The target is an archaeal SAM-dependent methyltransferase, and the binder is a 115-residue nanobody.

Target sequence: MPDEIATLYRIGTVVSVEGDLSTIRVEPDYVDGLYRIDTADYLDILFWIPLDRGVLRVHPHGDPERKLRGVFSTRSPVRPNPIGLTRVKLVSHDGATIVVRGLDALIDTAVVDIKIGEGPTHGN

Starting nanobody: QVQLQESGGGLVQAGGSLRLSCAASGSDLNFLYETWYRQAPGKQREWVATMVNGEYILYASSVEGRFTLSRDNAKNTVYLQMNSLKPEDTAVYYCNLVSRKGNYWGQGTQVTVSS

A model of the two together, with the target as the first chain:
């Protein structure tokens, strides 16, 4: 039996997808968390992946190393907590919404956290 | 909107082979994940294999080496080649395709492996 340790809150939702852009609407209780978000060029979006699985070992096929690996040594979405993490470009912010480029998430996906990212090729 | 058509199931003797197909039709057929699940009566749905962004393929350890996931991009069809079938592979197999715009499920196709 898995040990439940905390409640995750949906802090936002992917509400539209158009081209390579996604719009995230932050839930009313968390909108203040976007204060000064527009000072960032890049964000890390943490979201819940809609795969029905808790497998601990997988065989990556098409990976140059095709040996059995533990899921934590991979970026496999098939894992106990299917949390996606994607670095995106912040395009715009207006009120409760942000528009980002490069998010590989399904519309209606729950966003569980947003963090400032450093640029795509350089750290600080 | 996307529709899925699963096919290729049936009855086969242990040690035999089947190829399942999942044909997608409609608009916006760019999938993030293409997955097969299976569910035997009275059991929870079990993950079988996933293709991620059309590039990486992951298999459950119970099917590795026996099942092969592939895709024909021209036909928008995902295949699960199932070799060396065992009675414990008996289940309804479900195709699940996830794009940025939708999460689509097939109706299921029965695979029965007789001993």
């Amino acid at each position: 039996m898995p040990d439940e340790i905390a409640t995750l809150y949906r802090i936002g939702t992917v509400v539209s997808v158009e081209g390579d852009l996604s719009t995230i609407r932050v839930e009313p209780d968390y909108v203040d968390g976007l204060y000064r978000i527009d000072t960032a060029d890049y964000l890390d979006i943490l979201f819940w992946i809609p795969l029905d699985r808790g497998v601990l070992r997988v065989h990556p096929h098409g990976d140059p190393e095709r040996k059995l690996r533990g899921v934590f040594s991979t970026r496999s979405p098939v894992r106990p907590n299917p949390i996606g993490l994607t670095r995106v470009k912040l395009v715009s912010h207006d009120g409760a919404t942000i528009v980002v480029r490069g998010l590989d998430a399904l519309i209606d996906t729950a966003v569980v956290d947003i963090k400032i990212g450093e640029g795509p090729t350089h750290g600080n | 909107q996307v529709q899925l058509q699963e096919s290729g199931g049936g009855l086969v003797q242990a040690g035999g082979s089947l190829r399942l197909s999942c044909a997608a039709s409609g608009s916006d057929l760019n999938f993030l994940y293409e997955t097969w699940y299976r569910q035997a009566p009275g059991k929870q749905r079990e993950w079988v294999a996933t293709m991620v962004n059309g590039e990486y393929i992951l298999y459950a350890s119970s099917v590795e080496g026996r099942f092969t996931l592939s895709r024909d991009n021209a036909k928008n069809t995902v295949y699960l080649q199932m070799n060396s079938l065992k009675p414990e592979d008996t289940a309804v197999y479900y195709c699940n395709l996830v794009s940025r715009k939708g999460n689509y499920w097939g109706q299921g196709t029965q695979v029965t492996v007789s001993s």

The site is mostly loops. The nanobody's CDR3 meets a patch around target Val17 and Leu106, CDR2 lies against target Val58, His61 and Pro77, and CDR1 reaches target Ile49, Leu51, Asp104 and Ala105. Numbering is sequential along each chain, with no antibody scheme.

All structures and binding outcomes here are computed, and none has been measured. Each step mutates the parent, the best design so far.

## Step 1: Ile57Leu, Ser99Arg, Gly102Pro

Problem: Should Ile57Leu, Ser99Arg and Gly102Pro make the nanobody bind worse than its parent?

Solution: Yes, predicted binding is far worse. Binder Ile57 rested against target His61, while Ser99 and Gly102 grazed target Leu106. The variant cannot be placed reliably, so its contacts are unknown. Arginine's bulk or proline's rigidity may distort CDR3.

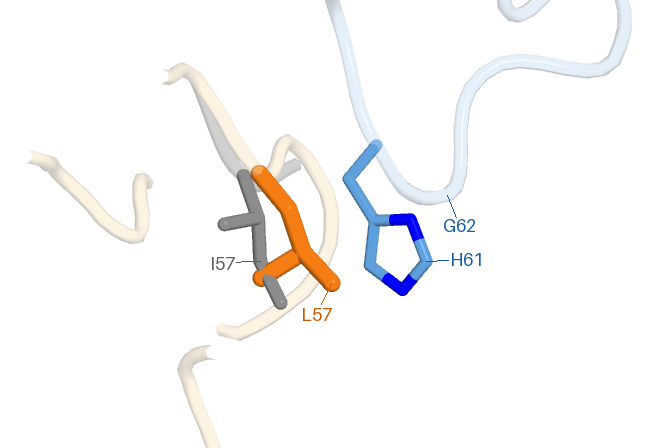
Ile57Leu overlaid on the parent's pose near target His61 and Gly62, with the old side chain gray, the new one orange and target residues blue. Here and below, any dashes link polar atoms that lie close in one sampled model; the text goes by what most predictions agree on, which may be fewer bonds.

## Step 2: Ile57Val, Asn96Arg

Problem: What do Ile57Val and Asn96Arg do to affinity?

Solution: They are predicted to lower it. Valine shortens the side chain that met target His61, and arginine adds charge where there was no steady contact. With no dependable pose, either could be responsible.

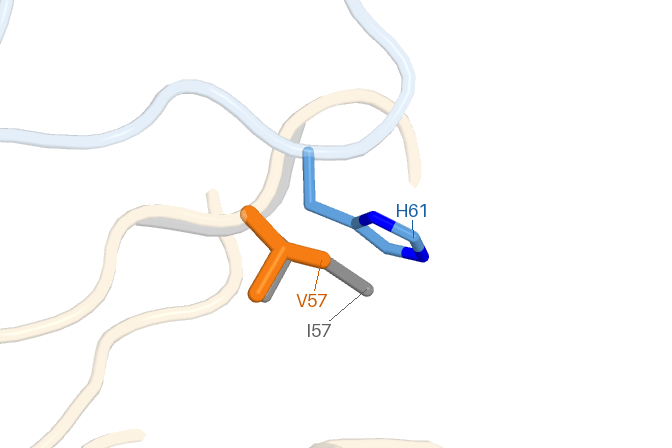
Ile57Val overlaid on the parent's pose beside target His61.

## Step 3: Leu58Met, Arg100Phe

Problem: Is the binder improved by Leu58Met and Arg100Phe?

Solution: It appears not; modelled binding worsens sharply. Binder Leu58 touched target Val58. Binder Arg100 lay against target Val17 and Asp20, hydrogen bonding to Ser22 and the backbones of Gly19, Leu21, Leu103 and Ile107. The new pose is uncertain, but phenylalanine cannot supply arginine's side-chain hydrogen bonds, a likely cost.

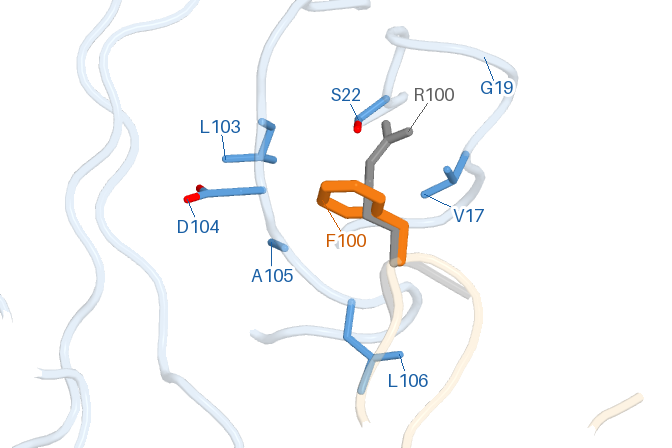
Arg100Phe overlaid on the parent's pose among target Val17, Gly19, Ser22 and Leu103.

## Step 4: Ser99Ile, Arg100Trp, Asn103Ser

Problem: Should we expect weaker binding from Ser99Ile, Arg100Trp and Asn103Ser?

Solution: Yes, it is predicted to be much weaker. Binder Ser99 and Asn103 only brushed target Leu106, so suspicion falls on tryptophan, a bulky ring replacing arginine's polar network. No reliable pose confirms this.

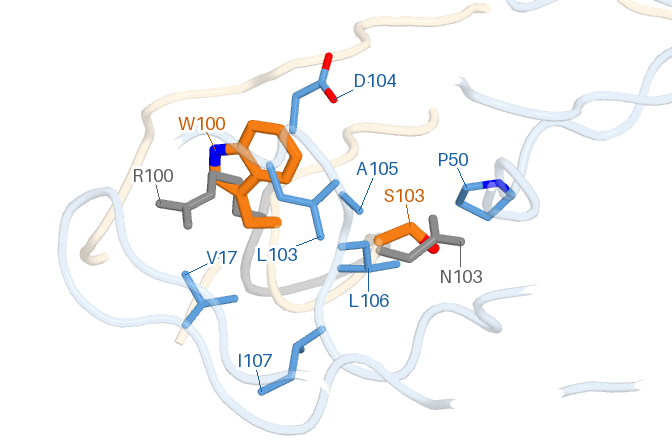
Arg100Trp and Asn103Ser overlaid on the parent's pose near target Val17, Leu106 and Ile107.

## Step 5: Thr50Lys, Arg100Gln

Problem: How do Thr50Lys and Arg100Gln affect affinity?

Solution: Computed affinity falls. Glutamine can hydrogen bond but lacks arginine's reach and charge, while lysine lengthens a residue that had no stable target contact. Both are plausible causes, and the pose is unresolved.

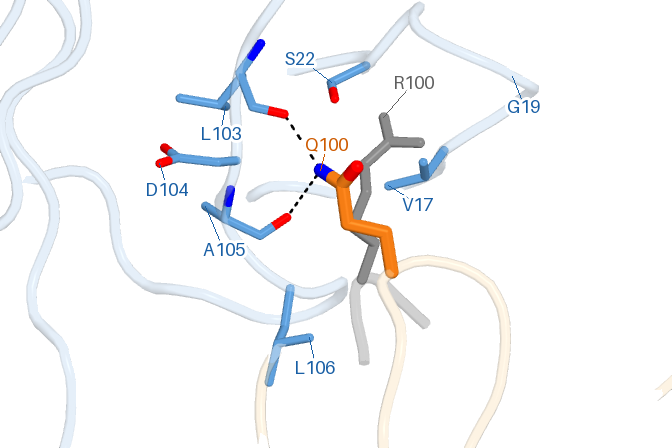
Arg100Gln with target Val17, Gly19, Ser22 and Leu103.

## Step 6: Leu32Tyr, Tyr33Trp, Tyr56Met

Problem: Do Leu32Tyr, Tyr33Trp and Tyr56Met improve the binder?

Solution: Apparently not; predicted binding is far weaker. Binder Leu32 sat against target Asp104 and Ala105, and binder Tyr33 against target Ile49 and Leu51. Larger side chains may crowd those spots. Methionine also removes a ring near target His61 and Gly62. No trustworthy pose emerges.

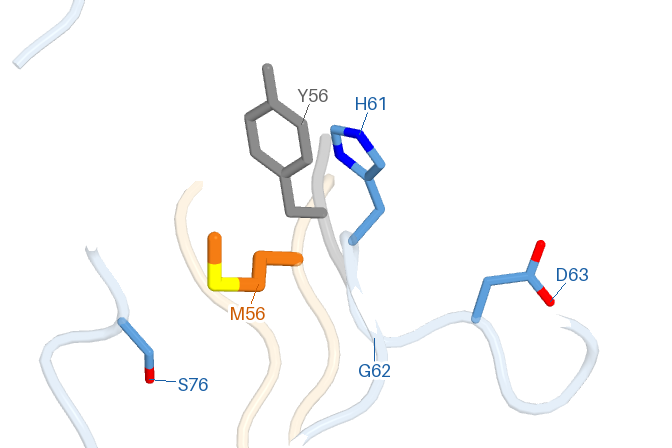
Tyr56Met with target His61, Gly62, Asp63 and Ser76.

## Step 7: Leu58Ile, Tyr59Leu, Arg100Ile

Problem: Should a variant with Leu58Ile, Tyr59Leu and Arg100Ile fall behind the parent?

Solution: Yes, it is expected to bind worse. Binder Leu58 contacted target Val58, and binder Tyr59 skimmed target His59. The new contacts are unclear, but isoleucine at 100 has no side-chain hydrogen bond donors, which may explain the loss.

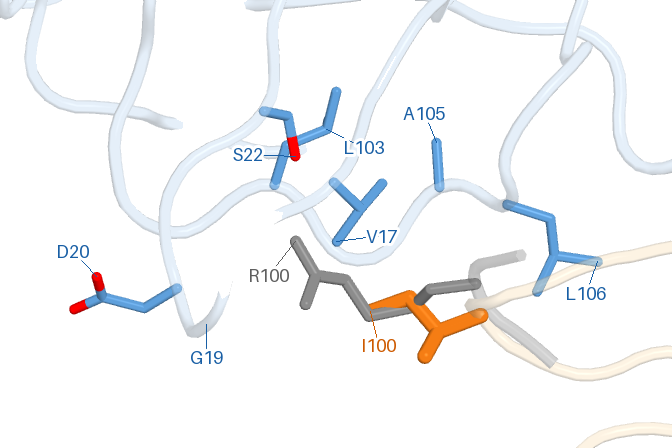
Arg100Ile with target Val17, Gly19, Asp20 and Ser22.

## Step 8: Leu32Arg, Ile57Val

Problem: What happens to affinity with Leu32Arg and Ile57Val?

Solution: It drops in the prediction. Arginine might seem a natural partner for target Asp104, but no credible pose supports a salt bridge. Leucine's packing may be missed, or valine may cover target His61 less well.

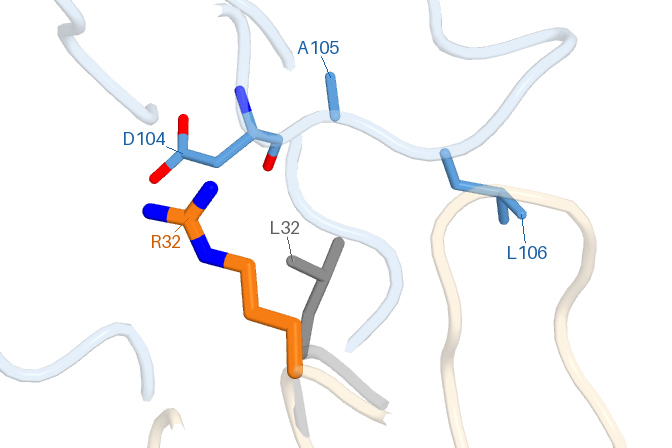
Leu32Arg overlaid on the parent's pose beside target Asp104, Ala105 and Leu106.

## Step 9: Leu29Gly, Leu58Gly, Lys101Arg

Problem: Is the nanobody better with Leu29Gly, Leu58Gly and Lys101Arg?

Solution: It seems not; modelled binding worsens. Binder Leu58 and Lys101 met target Val58 and Val17 respectively, while binder Leu29 had no steady partner. Glycines may loosen the loops, though the variant's placement is too uncertain to tell.

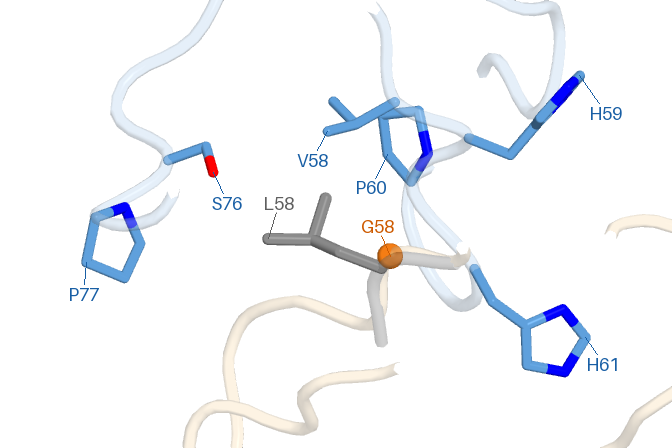
Leu58Gly overlaid on the parent's pose near target Val58, His59 and Pro77.

## Step 10: Ile57Tyr, Gly102Ile

Problem: Should Ile57Tyr and Gly102Ile weaken binding?

Solution: Yes, computed binding is worse, and the starting design remains the parent. Both add bulk, near target His61 and Leu106 respectively. Crowding is possible, but there is no firm pose to show it.

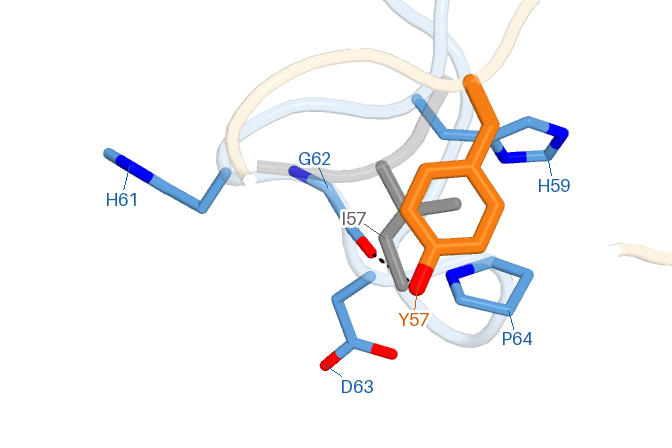
Ile57Tyr with target His59, His61, Gly62 and Pro64.

## Step 11: Leu58Ala, Tyr59Leu, Asn103Ser

Problem: What do Leu58Ala, Tyr59Leu and Asn103Ser do to affinity?

Solution: They raise predicted affinity greatly, and this variant becomes the parent. Binder residue 58 trades target Val58 for Val78. Binder Tyr56 now settles against target Val58 and Pro60, and binder Ile57 gains a backbone hydrogen bond with target His59. Binder Leu59 and Ser103 touch the target only lightly, and binder Tyr37 loses target Asp52.

The smaller alanine may let CDR2 seat more closely, although no variant isolates it, and smaller-still glycine was part of a loss in step 9. Tyr59Leu and Asn103Ser also appeared in losing variants, both of which lacked Arg100.

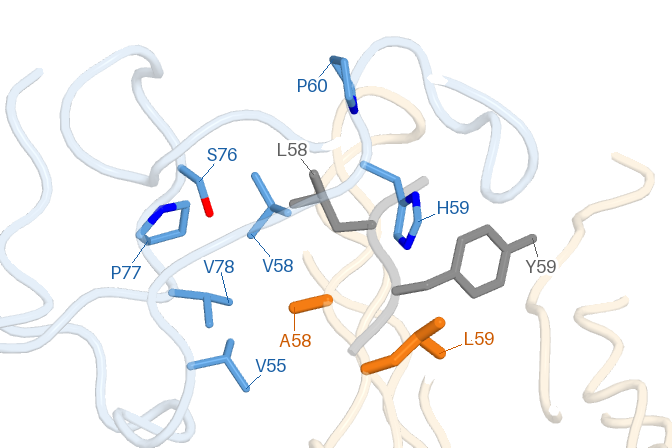
Leu58Ala and Tyr59Leu with target Val55, Val58, His59 and Val78.

## Step 12: Leu32Ile, Thr50Ser, Gly54Ser

Problem: Is the new parent improved by Leu32Ile, Thr50Ser and Gly54Ser?

Solution: It appears not; predicted binding falls steeply. Binder residue 32 shifts from target Asp104 and Ala105 to Leu106, which binder Tyr33 now also contacts. Binder residue 50 loses a faint touch on target Leu51, and 54 stays peripheral. Though unmutated, binder Arg100 loses its packing with target Asp20 and its hydrogen bond to Leu21, suggesting that the disturbance spreads to CDR3.

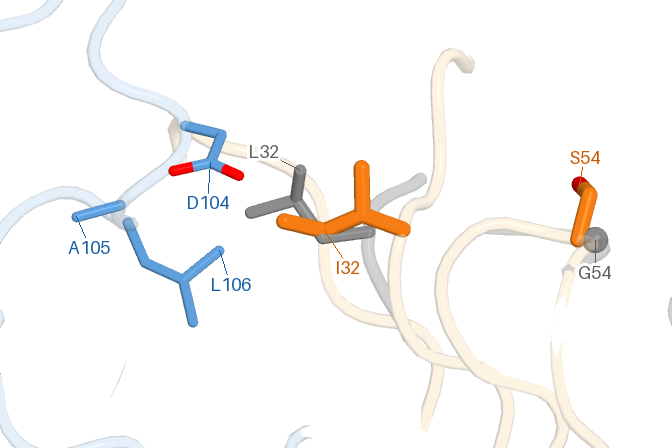
Leu32Ile and Gly54Ser, with target Asp104, Ala105 and Leu106.

## Step 13: Leu32Phe, Ile57Gly, Ser99Arg

Problem: Should Leu32Phe, Ile57Gly and Ser99Arg leave binding worse than the parent's?

Solution: Yes, far worse by prediction. Binder Ile57 lay along target His59, Gly62 and Pro64. Glycine removes that side chain and may loosen the backbone pairing. Added bulk at 32 and 99 could also hurt, and the pose is undetermined.

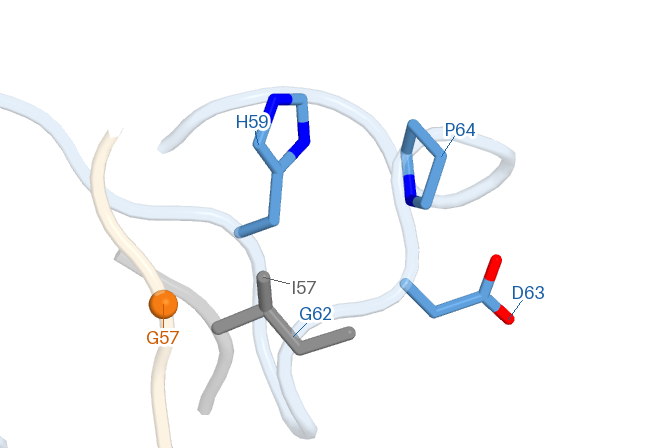
Ile57Gly with target His59, Gly62, Asp63 and Pro64.

## Step 14: Tyr33Trp, Arg100Thr, Lys101Thr

Problem: How does affinity respond to Tyr33Trp, Arg100Thr and Lys101Thr?

Solution: Modelled affinity drops sharply. No convincing pose is found, but threonines are probably too short to reproduce arginine's hydrogen bonds or lysine's contact with target Val17. Tryptophan may also fit poorly against target Ile49 and Leu51.

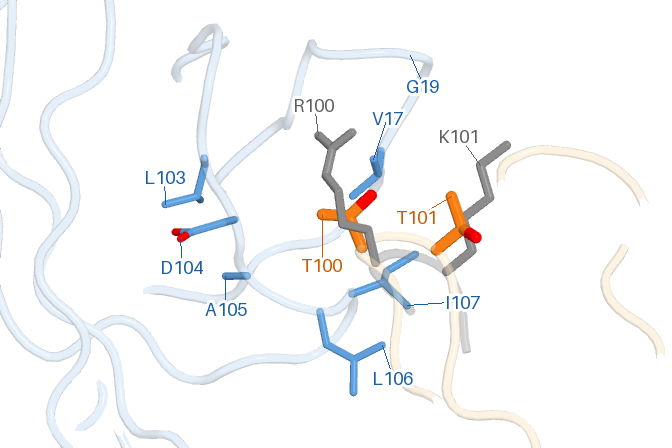
Arg100Thr and Lys101Thr with target Val17, Gly19, Leu103 and Ile107.

## Step 15: Ile57Thr, Gly102Leu

Problem: Do Ile57Thr and Gly102Leu make a better binder?

Solution: Apparently not; computed binding is much worse. Threonine keeps isoleucine's branching but offers less nonpolar surface to target His59 and Pro64. Leucine may strain CDR3 where glycine fitted. Without a settled pose, both ideas remain tentative.

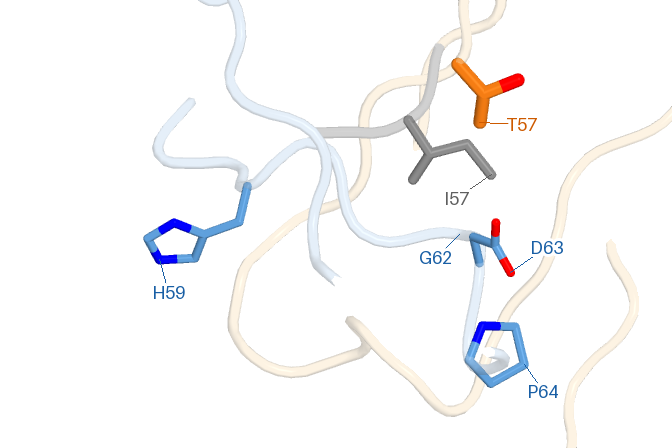
Ile57Thr with target His59, Gly62, Asp63 and Pro64.

## Step 16: Tyr56Leu, Gly102Arg

Problem: Should Tyr56Leu and Gly102Arg cost the binder affinity?

Solution: Yes, predicted binding is worse. Binder Leu56 keeps target Val58, Thr74 and Ser76, but loses Pro60 and tyrosine's hydrogen bond to the Arg75 backbone. Binder Arg102 only grazes target Leu106. Elsewhere, binder Tyr33 swaps target Leu51 for Pro77, binder Trp47 gains target Val78, and binder Ile57 loses packing with target His59. The missing tyrosine is a plausible cause.

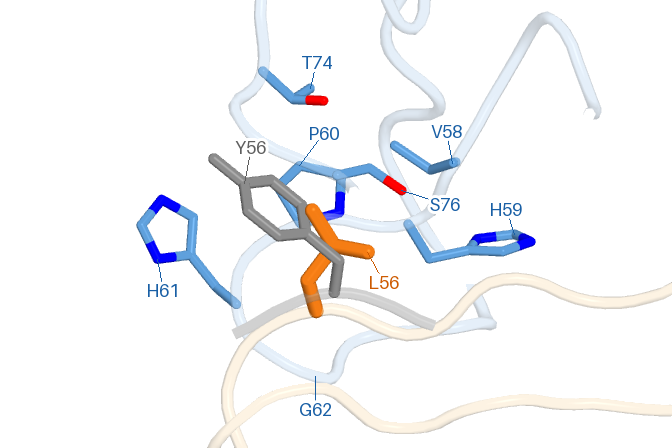
Tyr56Leu with target Val58, Pro60, Thr74 and Ser76.

## Step 17: Val52Ala, Gly54Ile

Problem: What do Val52Ala and Gly54Ile do to affinity?

Solution: They are predicted to raise it, and both are kept. Binder Ala52 still meets target Pro77, and Ile54 only brushes target His61 and Gly62, as glycine did. The gains lie elsewhere: binder Tyr33, Thr50 and Tyr56 now pack against target Pro77, Val78 and Arg75 respectively. A smaller residue 52 may let its neighbours approach, though neither mutation is tested alone.

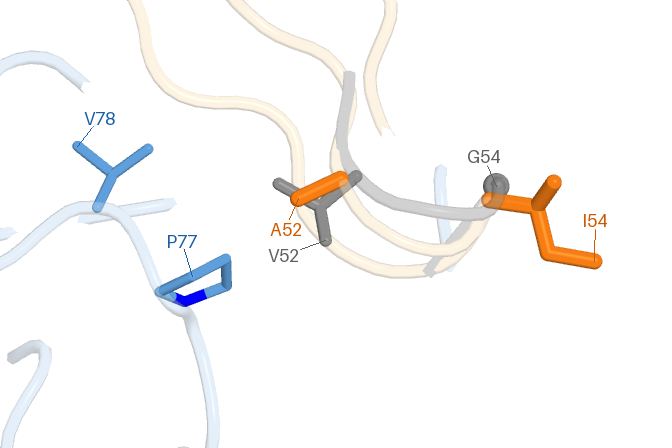
Val52Ala and Gly54Ile with target Pro77 and Val78.

## The resulting design

The best design carries Val52Ala, Gly54Ile, Leu58Ala, Tyr59Leu and Asn103Ser. It is predicted to bind far better than the start, with moderate confidence in its modelled interface.

Final nanobody: QVQLQESGGGLVQAGGSLRLSCAASGSDLNFLYETWYRQAPGKQREWVATMANIEYIALASSVEGRFTLSRDNAKNTVYLQMNSLKPEDTAVYYCNLVSRKGSYWGQGTQVTVSS

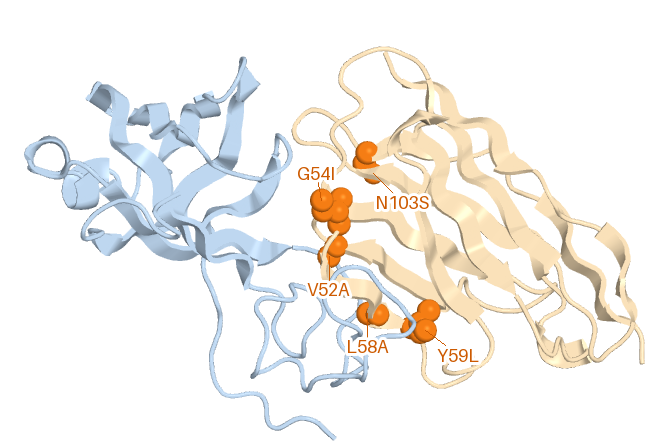
The whole final complex, with the target pale blue, the binder pale orange and side chains that differ from the start as orange spheres.

## What this target wants

Because mutations always came in groups, preferences at single positions are inferences. The predictions favor arginine at binder position 100, a long hydrogen bond donor for target Ser22 and the nearby backbone. Every variant replacing it fares worse. They also favor keeping binder Leu32 against target Asp104 and Ala105, and the aromatic Tyr33 against target Ile49, Leu51 and Pro77.

In CDR2, they favor Tyr56 for its ring and hydrogen bond, nonpolar Ile57 along the target loop from His59 to Pro64, and small alanines at 52 and 58 facing target Pro77 and Val78. They argue against larger rings at binder positions 32 and 33, bulk at 99 and 102, and glycine at 57 or 58.